# Replacements in a minibinder against ribosomal protein mL43

The target is large ribosomal subunit protein mL43, from leotiomyceta.

Target sequence, possibly a single domain of the protein: MPLEALRSVARAQNGVGAFILQCKRLDFHYCDWAGSSKGMNTFLTSTLPAFARKNPGIEISVSPRPGRHPIIRGSYINGKQRAICVRNMQPSEILEKTELLKGASV

Starting minibinder sequence: MSERRRRRLIRRYMRIFRKHMRRFLREGKKSTIEAKEDLQFGIDDELERRLARRGEKVSDRMEVELWFIFNDEFDRWTN

Here is the predicted structure of the unmutated complex.
Amino acid sequence: MPLEALRSVARAQNGVGAFILQCKRLDFHYCDWAGSSKGMNTFLTSTLPAFARKNPGIEISVSPRPGRHPIIRGSYINGKQRAICVRNMQPSEILEKTELLKGASV
Amino acid sequence: MSERRRRRLIRRYMRIFRKHMRRFLREGKKSTIEAKEDLQFGIDDELERRLARRGEKVSDRMEVELWFIFNDEFDRWTN
Repeated sequence: MPLEALRSVARAQNGVGAFILQCKRLDFHYCDWAGSSKGMNTFLTSTLPAFARKNPGIEISVSPRPGRHPIIRGSYINGKQRAICVRNMQPSEILEKTELLKGASV
Repeated sequence: MSERRRRRLIRRYMRIFRKHMRRFLREGKKSTIEAKEDLQFGIDDELERRLARRGEKVSDRMEVELWFIFNDEFDRWTN
């Protein structure tokens, strides 16, 4: 898609849905030993690989944050970030939040 | 969701936001990304707890709208 068309689509989304994915990066933080991260740890092995294959245009990083609750942080093309705490969530719920961050317009 | 429910939810969110924000400022915490996220998570947790007592939850659309409200208000209070 030409650069001018991309800018045109971004301007149009003020009253219309987004035609260009605004989310460029998702960061997943987990803790190997905390009970609150059990669902995230399962999600990372059971579900995230398929999500990543379906979304090759999104950078995905997975890294530990020992002793802290699991989070997903989205980074967007306008330089903004948004995080959701997913402590004690099941893998299906974490997928819902991942999709919400992916589809967010900034 | 009805506009009446939306306005009520936002009013409740703002009461919780102000309580947490006043504490945040009193404690003199730095406005780092992590501190801002922890503040937001604490506000979200309290709203969720209050709604759960009524059998209610925040819809995906409202979750996104509250993200914008939080960021706008945080900027207003920290400028």

Every structure and every verdict on binding here comes from a computed prediction, not from a measurement.

## Contacts along the binder's second and third helices

Q: Glu63, on the binder's third helix, forms a salt bridge with target Lys97 and rests against target Leu100. What does Glu63Val do?

A: It comes out behind in the prediction, so the starting design remains the parent, the best design so far and the basis for the next trial. The variant cannot be placed reliably on the target. Valine could suit a leucine neighbor, but it probably cannot make up for the lost charge pairing.

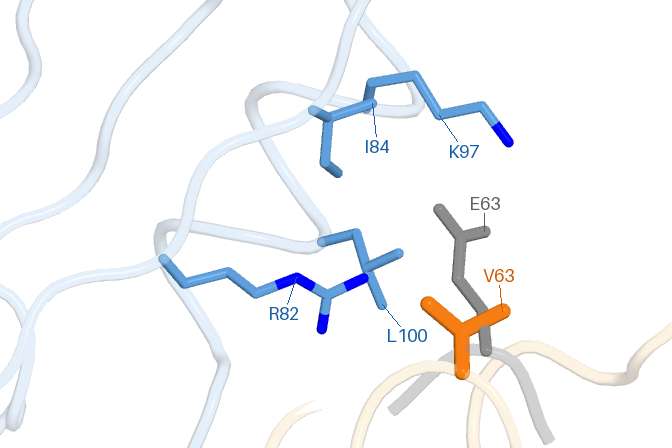
Binder Glu63Val is shown with the old side chain in gray, the new one in orange, and target Arg82, Ile84, Lys97 and Leu100 in blue. Throughout, dashed lines are the polar contacts of just the one model drawn; the description keeps to bonds found in a majority of the models.

Q: Phe41, on the binder's second helix, lies across target Ile71, Ala83, Ile84 and Cys85. How does Phe41Ile fare?

A: Predicted affinity is about the same, and the parent stays. Ile41 reaches only Cys85, while salt bridges appear from binder Glu37 to target Arg65 and from binder Asp75 to target Lys80. These may offset the reduced hydrophobic contact.

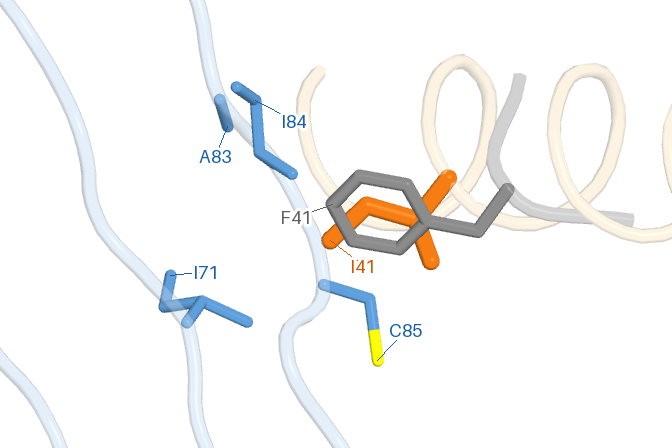
Binder Phe41Ile appears with target Ile71, Ala83, Ile84 and Cys85.

Q: Binder Asp60, on the third helix, leans on target Leu100. What follows from lengthening it with Asp60Glu?

A: The predicted effect is neutral, and the replacement is not kept. Glu60 meets the same leucine with the same charge, so the extra methylene seems to add little.

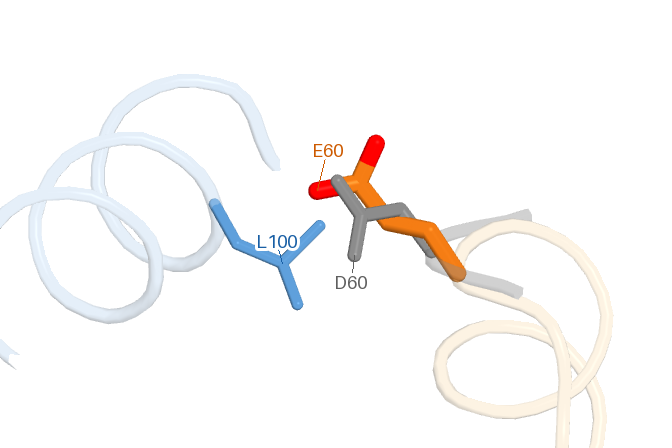
Binder Asp60Glu is drawn beside target Leu100.

Q: Binder Glu37, on the second helix, pairs with target Arg73 and touches target Ala83. What happens with Glu37Arg?

A: This variant is expected to be a much weaker binder and is set aside. No dependable bound structure emerges. A positive side chain would give up the salt bridge and might also repel Arg73.

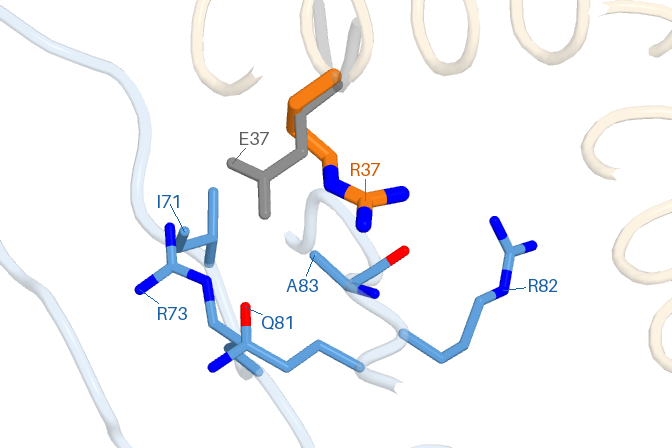
Binder Glu37Arg, overlaid on the parent's pose, is shown with target Ile71, Arg73, Gln81, Arg82 and Ala83.

Q: Next door, binder Asp38 makes a salt bridge with target Arg68. How does Asp38Tyr compare with the parent?

A: It is expected to reduce affinity, so Asp38 stays. The binding geometry is uncertain. An aromatic ring can stack against arginine, but here that appears a poor substitute for a negative charge.

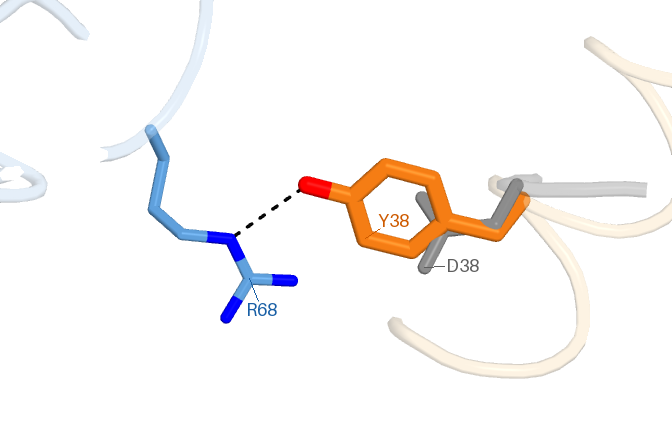
Binder Asp38Tyr is shown with target Arg68.

Q: Binder Phe41 still covers target Ile71, Ala83, Ile84 and Cys85. What about Phe41Val?

A: The predicted effect is negative, and the parent stands. The model settles on no trustworthy arrangement. Since isoleucine is tolerated, the ring itself seems dispensable, but valine may be too small for this hydrophobic patch.

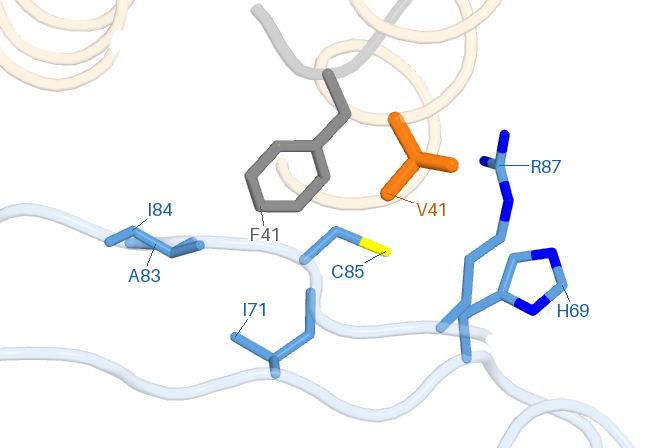
Binder Phe41Val appears with target His69, Ile71, Ala83, Ile84, Cys85 and Arg87.

Q: Glu37Met puts a flexible, neutral side chain where the binder's glutamate meets target Arg73 and Ala83. Where does it land?

A: Far behind in the prediction, so it is dropped. Its contacts cannot be assigned with confidence. Methionine carries no charge to repel Arg73, which suggests that losing the acid is costly in itself.

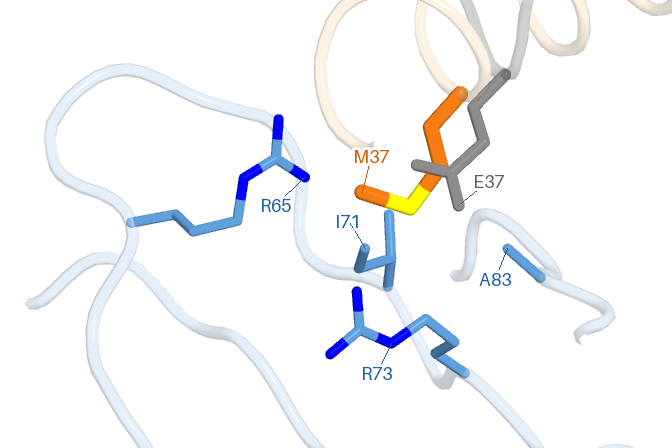
Binder Glu37Met is drawn with target Arg65, Ile71, Arg73 and Ala83.

Q: Binder Gln40, on the second helix, has no consistent partner on the target. What does Gln40Trp bring?

A: The predicted effect is strongly negative, and glutamine is retained. There is neither a lost Gln40 contact nor a reliable complex to explain this, though the bulky ring might obstruct the helix's approach.

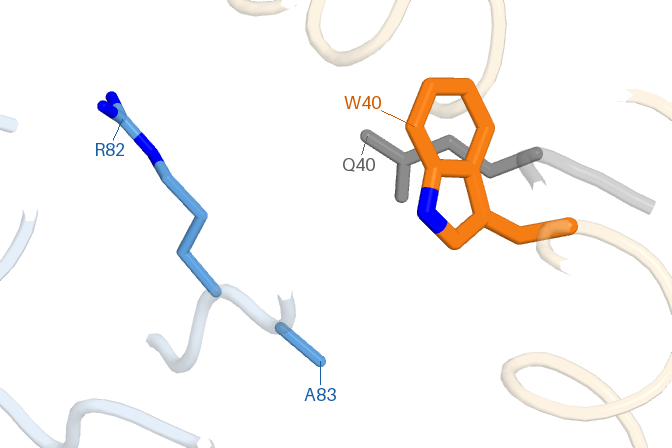
Binder Gln40Trp is shown with target Arg82 and Ala83.

Q: Earlier in that helix, binder Ile33 only grazes target Gln81. What is the effect of Ile33Leu?

A: It comes out ahead in the prediction and becomes the parent. Leu33 settles against target Arg73, although binder Phe68 loses touch with target Val106. Branching farther from the backbone may let leucine fit along the arginine's hydrocarbon stem.

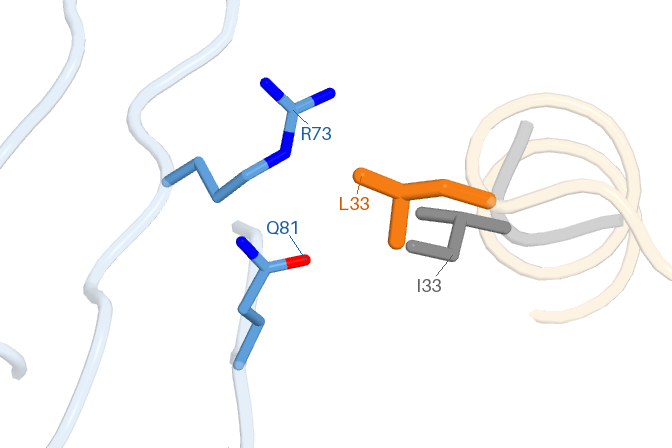
Binder Ile33Leu appears with target Arg73 and Gln81.

Q: Binder Glu37 contacts target Arg73 and Ala83, while binder Glu63 contacts target Lys97 and Leu100. What do Glu37Met and Glu63Ile do together?

A: They are expected to reduce affinity sharply, and neither is kept. No clear binding mode is found. Both remove a salt-bridging acid, and although Glu37Met alone is very costly in the earlier parent, this trial cannot apportion the loss.

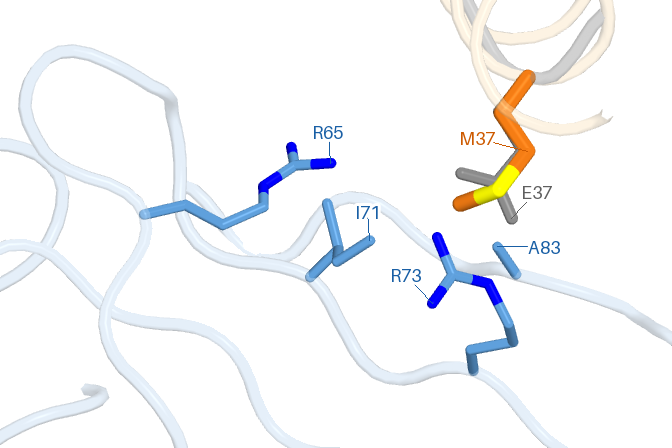
Binder Glu37Met, with the variant overlaid on the parent's pose, is shown with target Arg65, Ile71, Arg73 and Ala83.

Q: Asp38Ile exchanges the binder's salt-bridge partner for target Arg68 for a branched hydrocarbon. What is the result?

A: A much weaker binder is expected, and the parent is unchanged. The variant's placement is unresolved. With tyrosine also unfavorable here, the missing charge is the simplest explanation.

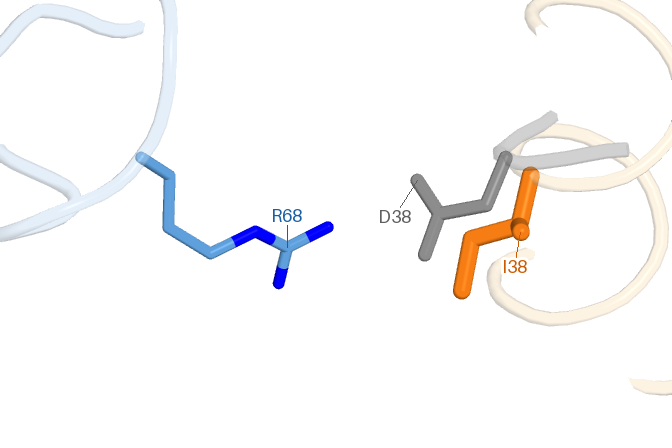
Binder Asp38Ile is drawn beside target Arg68.

## Around target Arg82 and the end of the target chain

Q: Binder Glu48, on the second helix, makes no lasting target contact, and binder Phe68, on the third, now lies against target Arg82. How do Glu48Ala and Phe68Leu fare together?

A: The predicted effect is positive, and both pass into the new parent. Ala48 also lacks a steady partner, Leu68 just brushes target Ser105, and binder Gln40 gains a hydrogen bond to the backbone of target Ala83. That bond may help, but neither replacement can be credited alone.

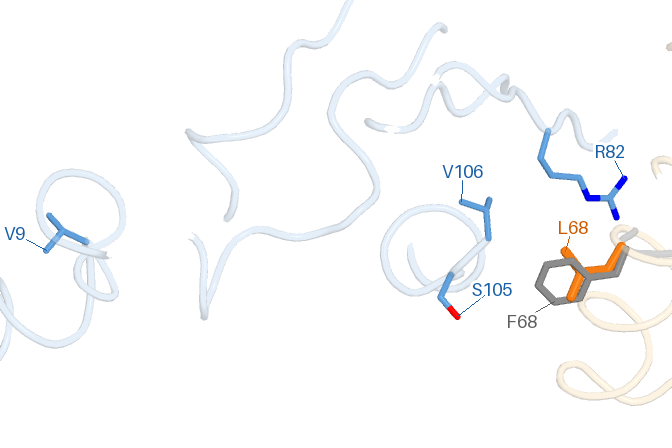
Binder Phe68Leu appears with target Val9, Arg82, Ser105 and Val106.

Q: Binder Asn71, on the third helix, has only glancing contact with target Gln81. What does Asn71Asp change?

A: It is expected to enhance affinity and is carried forward. Asp71 forms a salt bridge with target Arg82, adding charge with little change in shape. This apparently outweighs losing the Gln40 hydrogen bond and a contact between binder Leu33 and target Gln81.

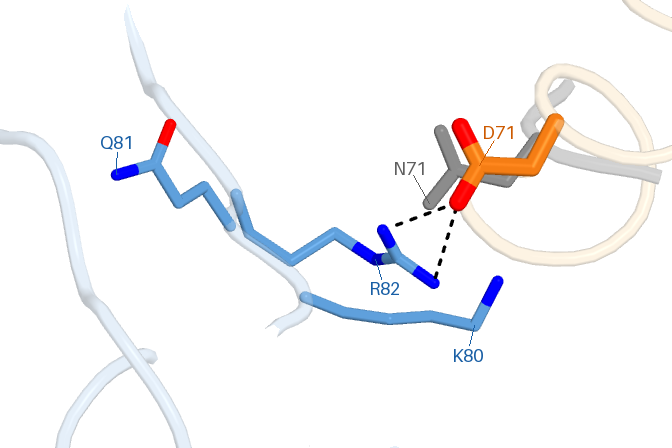
Binder Asn71Asp is shown with target Lys80, Gln81 and Arg82.

Q: In this parent, binder Leu68 skims target Arg82 and Val106. Where does Leu68Trp leave the design?

A: It is expected to be a stronger binder and takes over as parent. Trp68 nestles against target Tyr76, Lys80, Arg82 and Val106 and hydrogen-bonds to the backbone of target Ser105. Binder Gln40 now touches Arg82, binder Asp44 forms a salt bridge with that arginine, and binder Val64 reaches target Ala104. The broad indole probably fills space that leucine leaves open, while offering a hydrogen-bond donor.

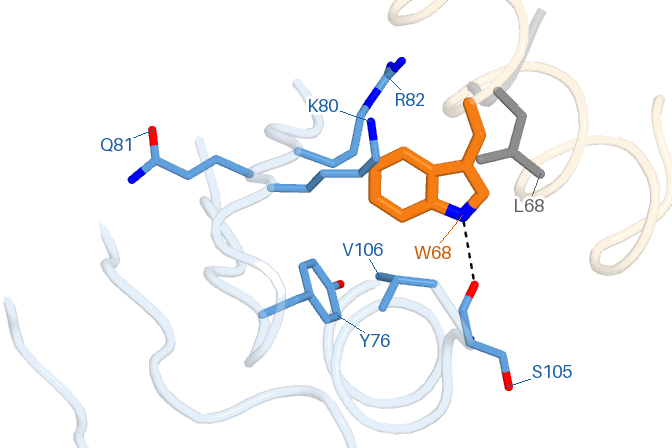
Binder Leu68Trp is drawn with target Tyr76, Lys80, Gln81, Arg82, Ser105 and Val106.

Q: Its neighbor, binder Trp67, sits against target Arg82, Ile84, Leu100, Leu101 and Ala104. How does Trp67Gln compare?

A: It falls far behind in the prediction, so Trp67 stays. Gln67 touches and hydrogen-bonds to Arg82 but leaves the hydrophobic residues. Binder Gln40 and Asp44 also lose Arg82, and binder Val64 loses Leu100. The ring likely anchors this region in a way that the new hydrogen bond cannot.

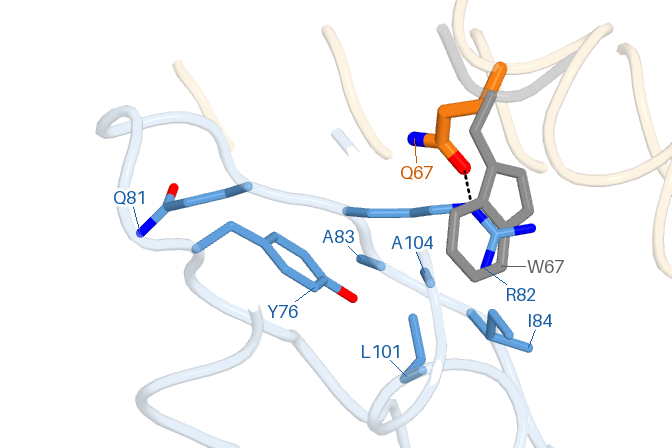
Binder Trp67Gln appears with target Tyr76, Gln81, Arg82, Ala83, Ile84, Leu101 and Ala104.

## The target arginines facing the second helix

Q: Binder Asp45 forms a salt bridge with Arg87, in a target loop. What comes of Asp45Phe?

A: It is about level with the parent in the prediction and is not adopted. Phe45 rests on target Cys85 and Arg87, and binder Gln40 gains a hydrogen bond to target Arg82. Meanwhile binder Leu33 leaves target Arg73, and binder Glu34 loses its salt bridge to target Arg65. The gains and losses plausibly cancel.

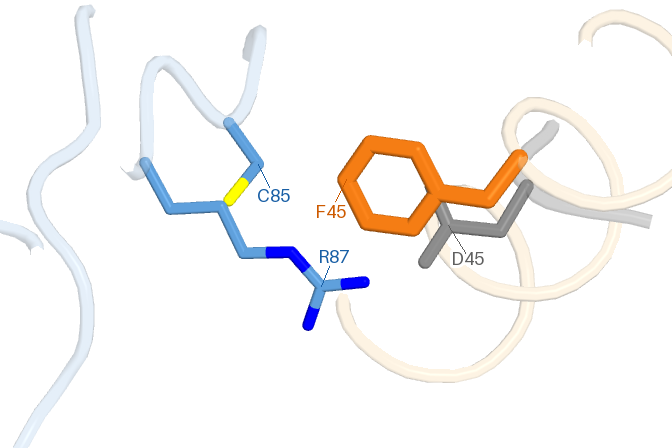
Binder Asp45Phe is shown with target Cys85 and Arg87.

Q: Binder Glu37 still bridges to target Arg73 and touches target Ala83. What does Glu37Val do in this parent?

A: It is expected to reduce affinity greatly and is discarded. Val37 keeps the Ala83 contact but not the salt bridge, pointing again to the pairing with Arg73 as what matters.

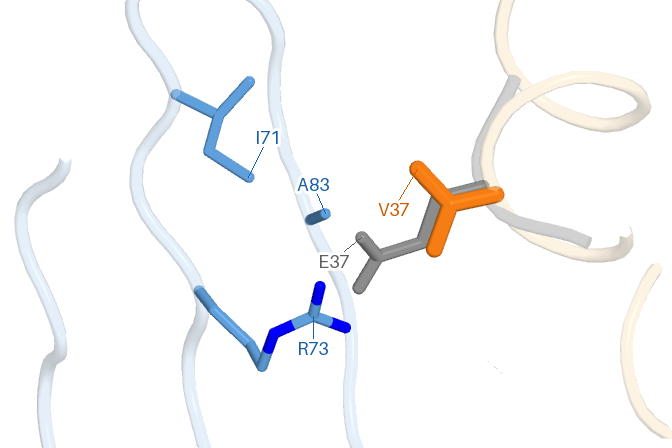
Binder Glu37Val is drawn with target Ile71, Arg73 and Ala83.

Q: Starting from the same contacts with target Arg73 and Ala83, how does binder Glu37Tyr fare?

A: The predicted effect is negative, and the parent remains. Tyr37 lies against target Ile71 and Ala83 and hydrogen-bonds to Arg73. Binder Gln40 gains hydrogen bonds to target Arg82 and the Ala83 backbone, and the backbone of binder Trp67 bonds to Arg82, while binder Leu33 loses Arg73. The new interactions seem to compensate only partly for the salt bridge.

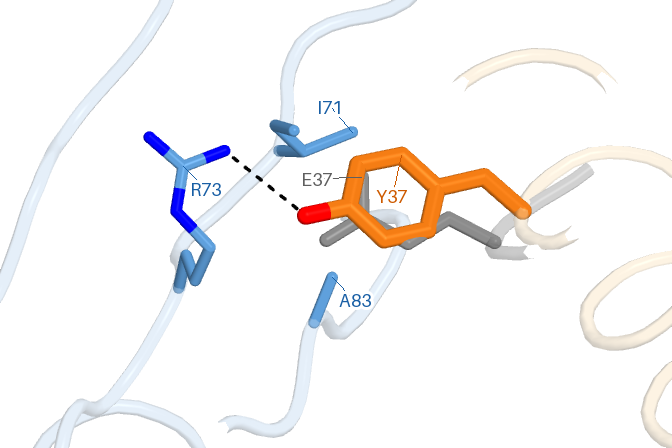
Binder Glu37Tyr appears with target Ile71, Arg73 and Ala83.

## The whole interface

The best design overall carries Ile33Leu, Glu48Ala, Phe68Trp (by way of leucine) and Asn71Asp. It is expected to be a much stronger binder than the starting design, and its interface is modelled with confidence.

Final sequence: MSERRRRRLIRRYMRIFRKHMRRFLREGKKSTLEAKEDLQFGIDDELARRLARRGEKVSDRMEVELWWIFDDEFDRWTN

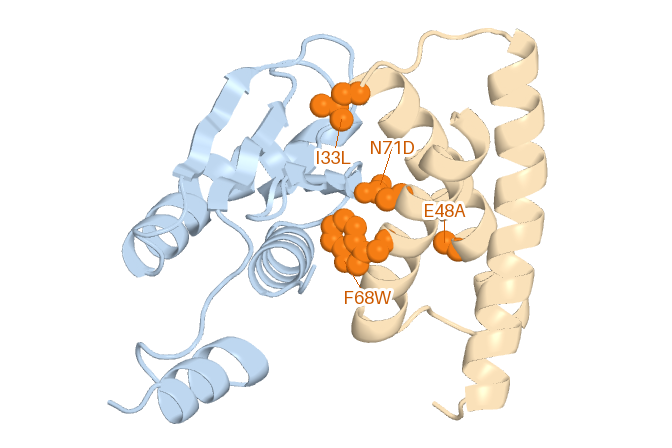
The final complex is shown with the target in pale blue, the binder in pale orange, and side chains that differ from the start as orange spheres.

The predictions favor a binder that meets this target's basic residues with acids and covers its hydrophobic patches. On the binder's second helix, the clearest preference is for Glu37 opposite target Arg73, along with Asp38 opposite target Arg68. Leucine is preferred to isoleucine at binder position 33. Position 41 suits a sizable hydrophobic side chain, phenylalanine or isoleucine, while position 45 accepts aspartate or phenylalanine.

On the binder's third helix, they favor Glu63 beside target Lys97, Trp67 over target Ile84, Leu100 and Leu101, and Trp68 against target Tyr76 and Val106. Aspartate is preferred to asparagine at binder position 71, although its salt bridge is not among the final contacts, where binder Asp44 pairs with target Arg82.

The predictions argue against removing the binder's acids at 37, 38 or 63, shrinking position 41 to valine, placing tryptophan at 40, or trading the ring of Trp67 for a smaller polar side chain.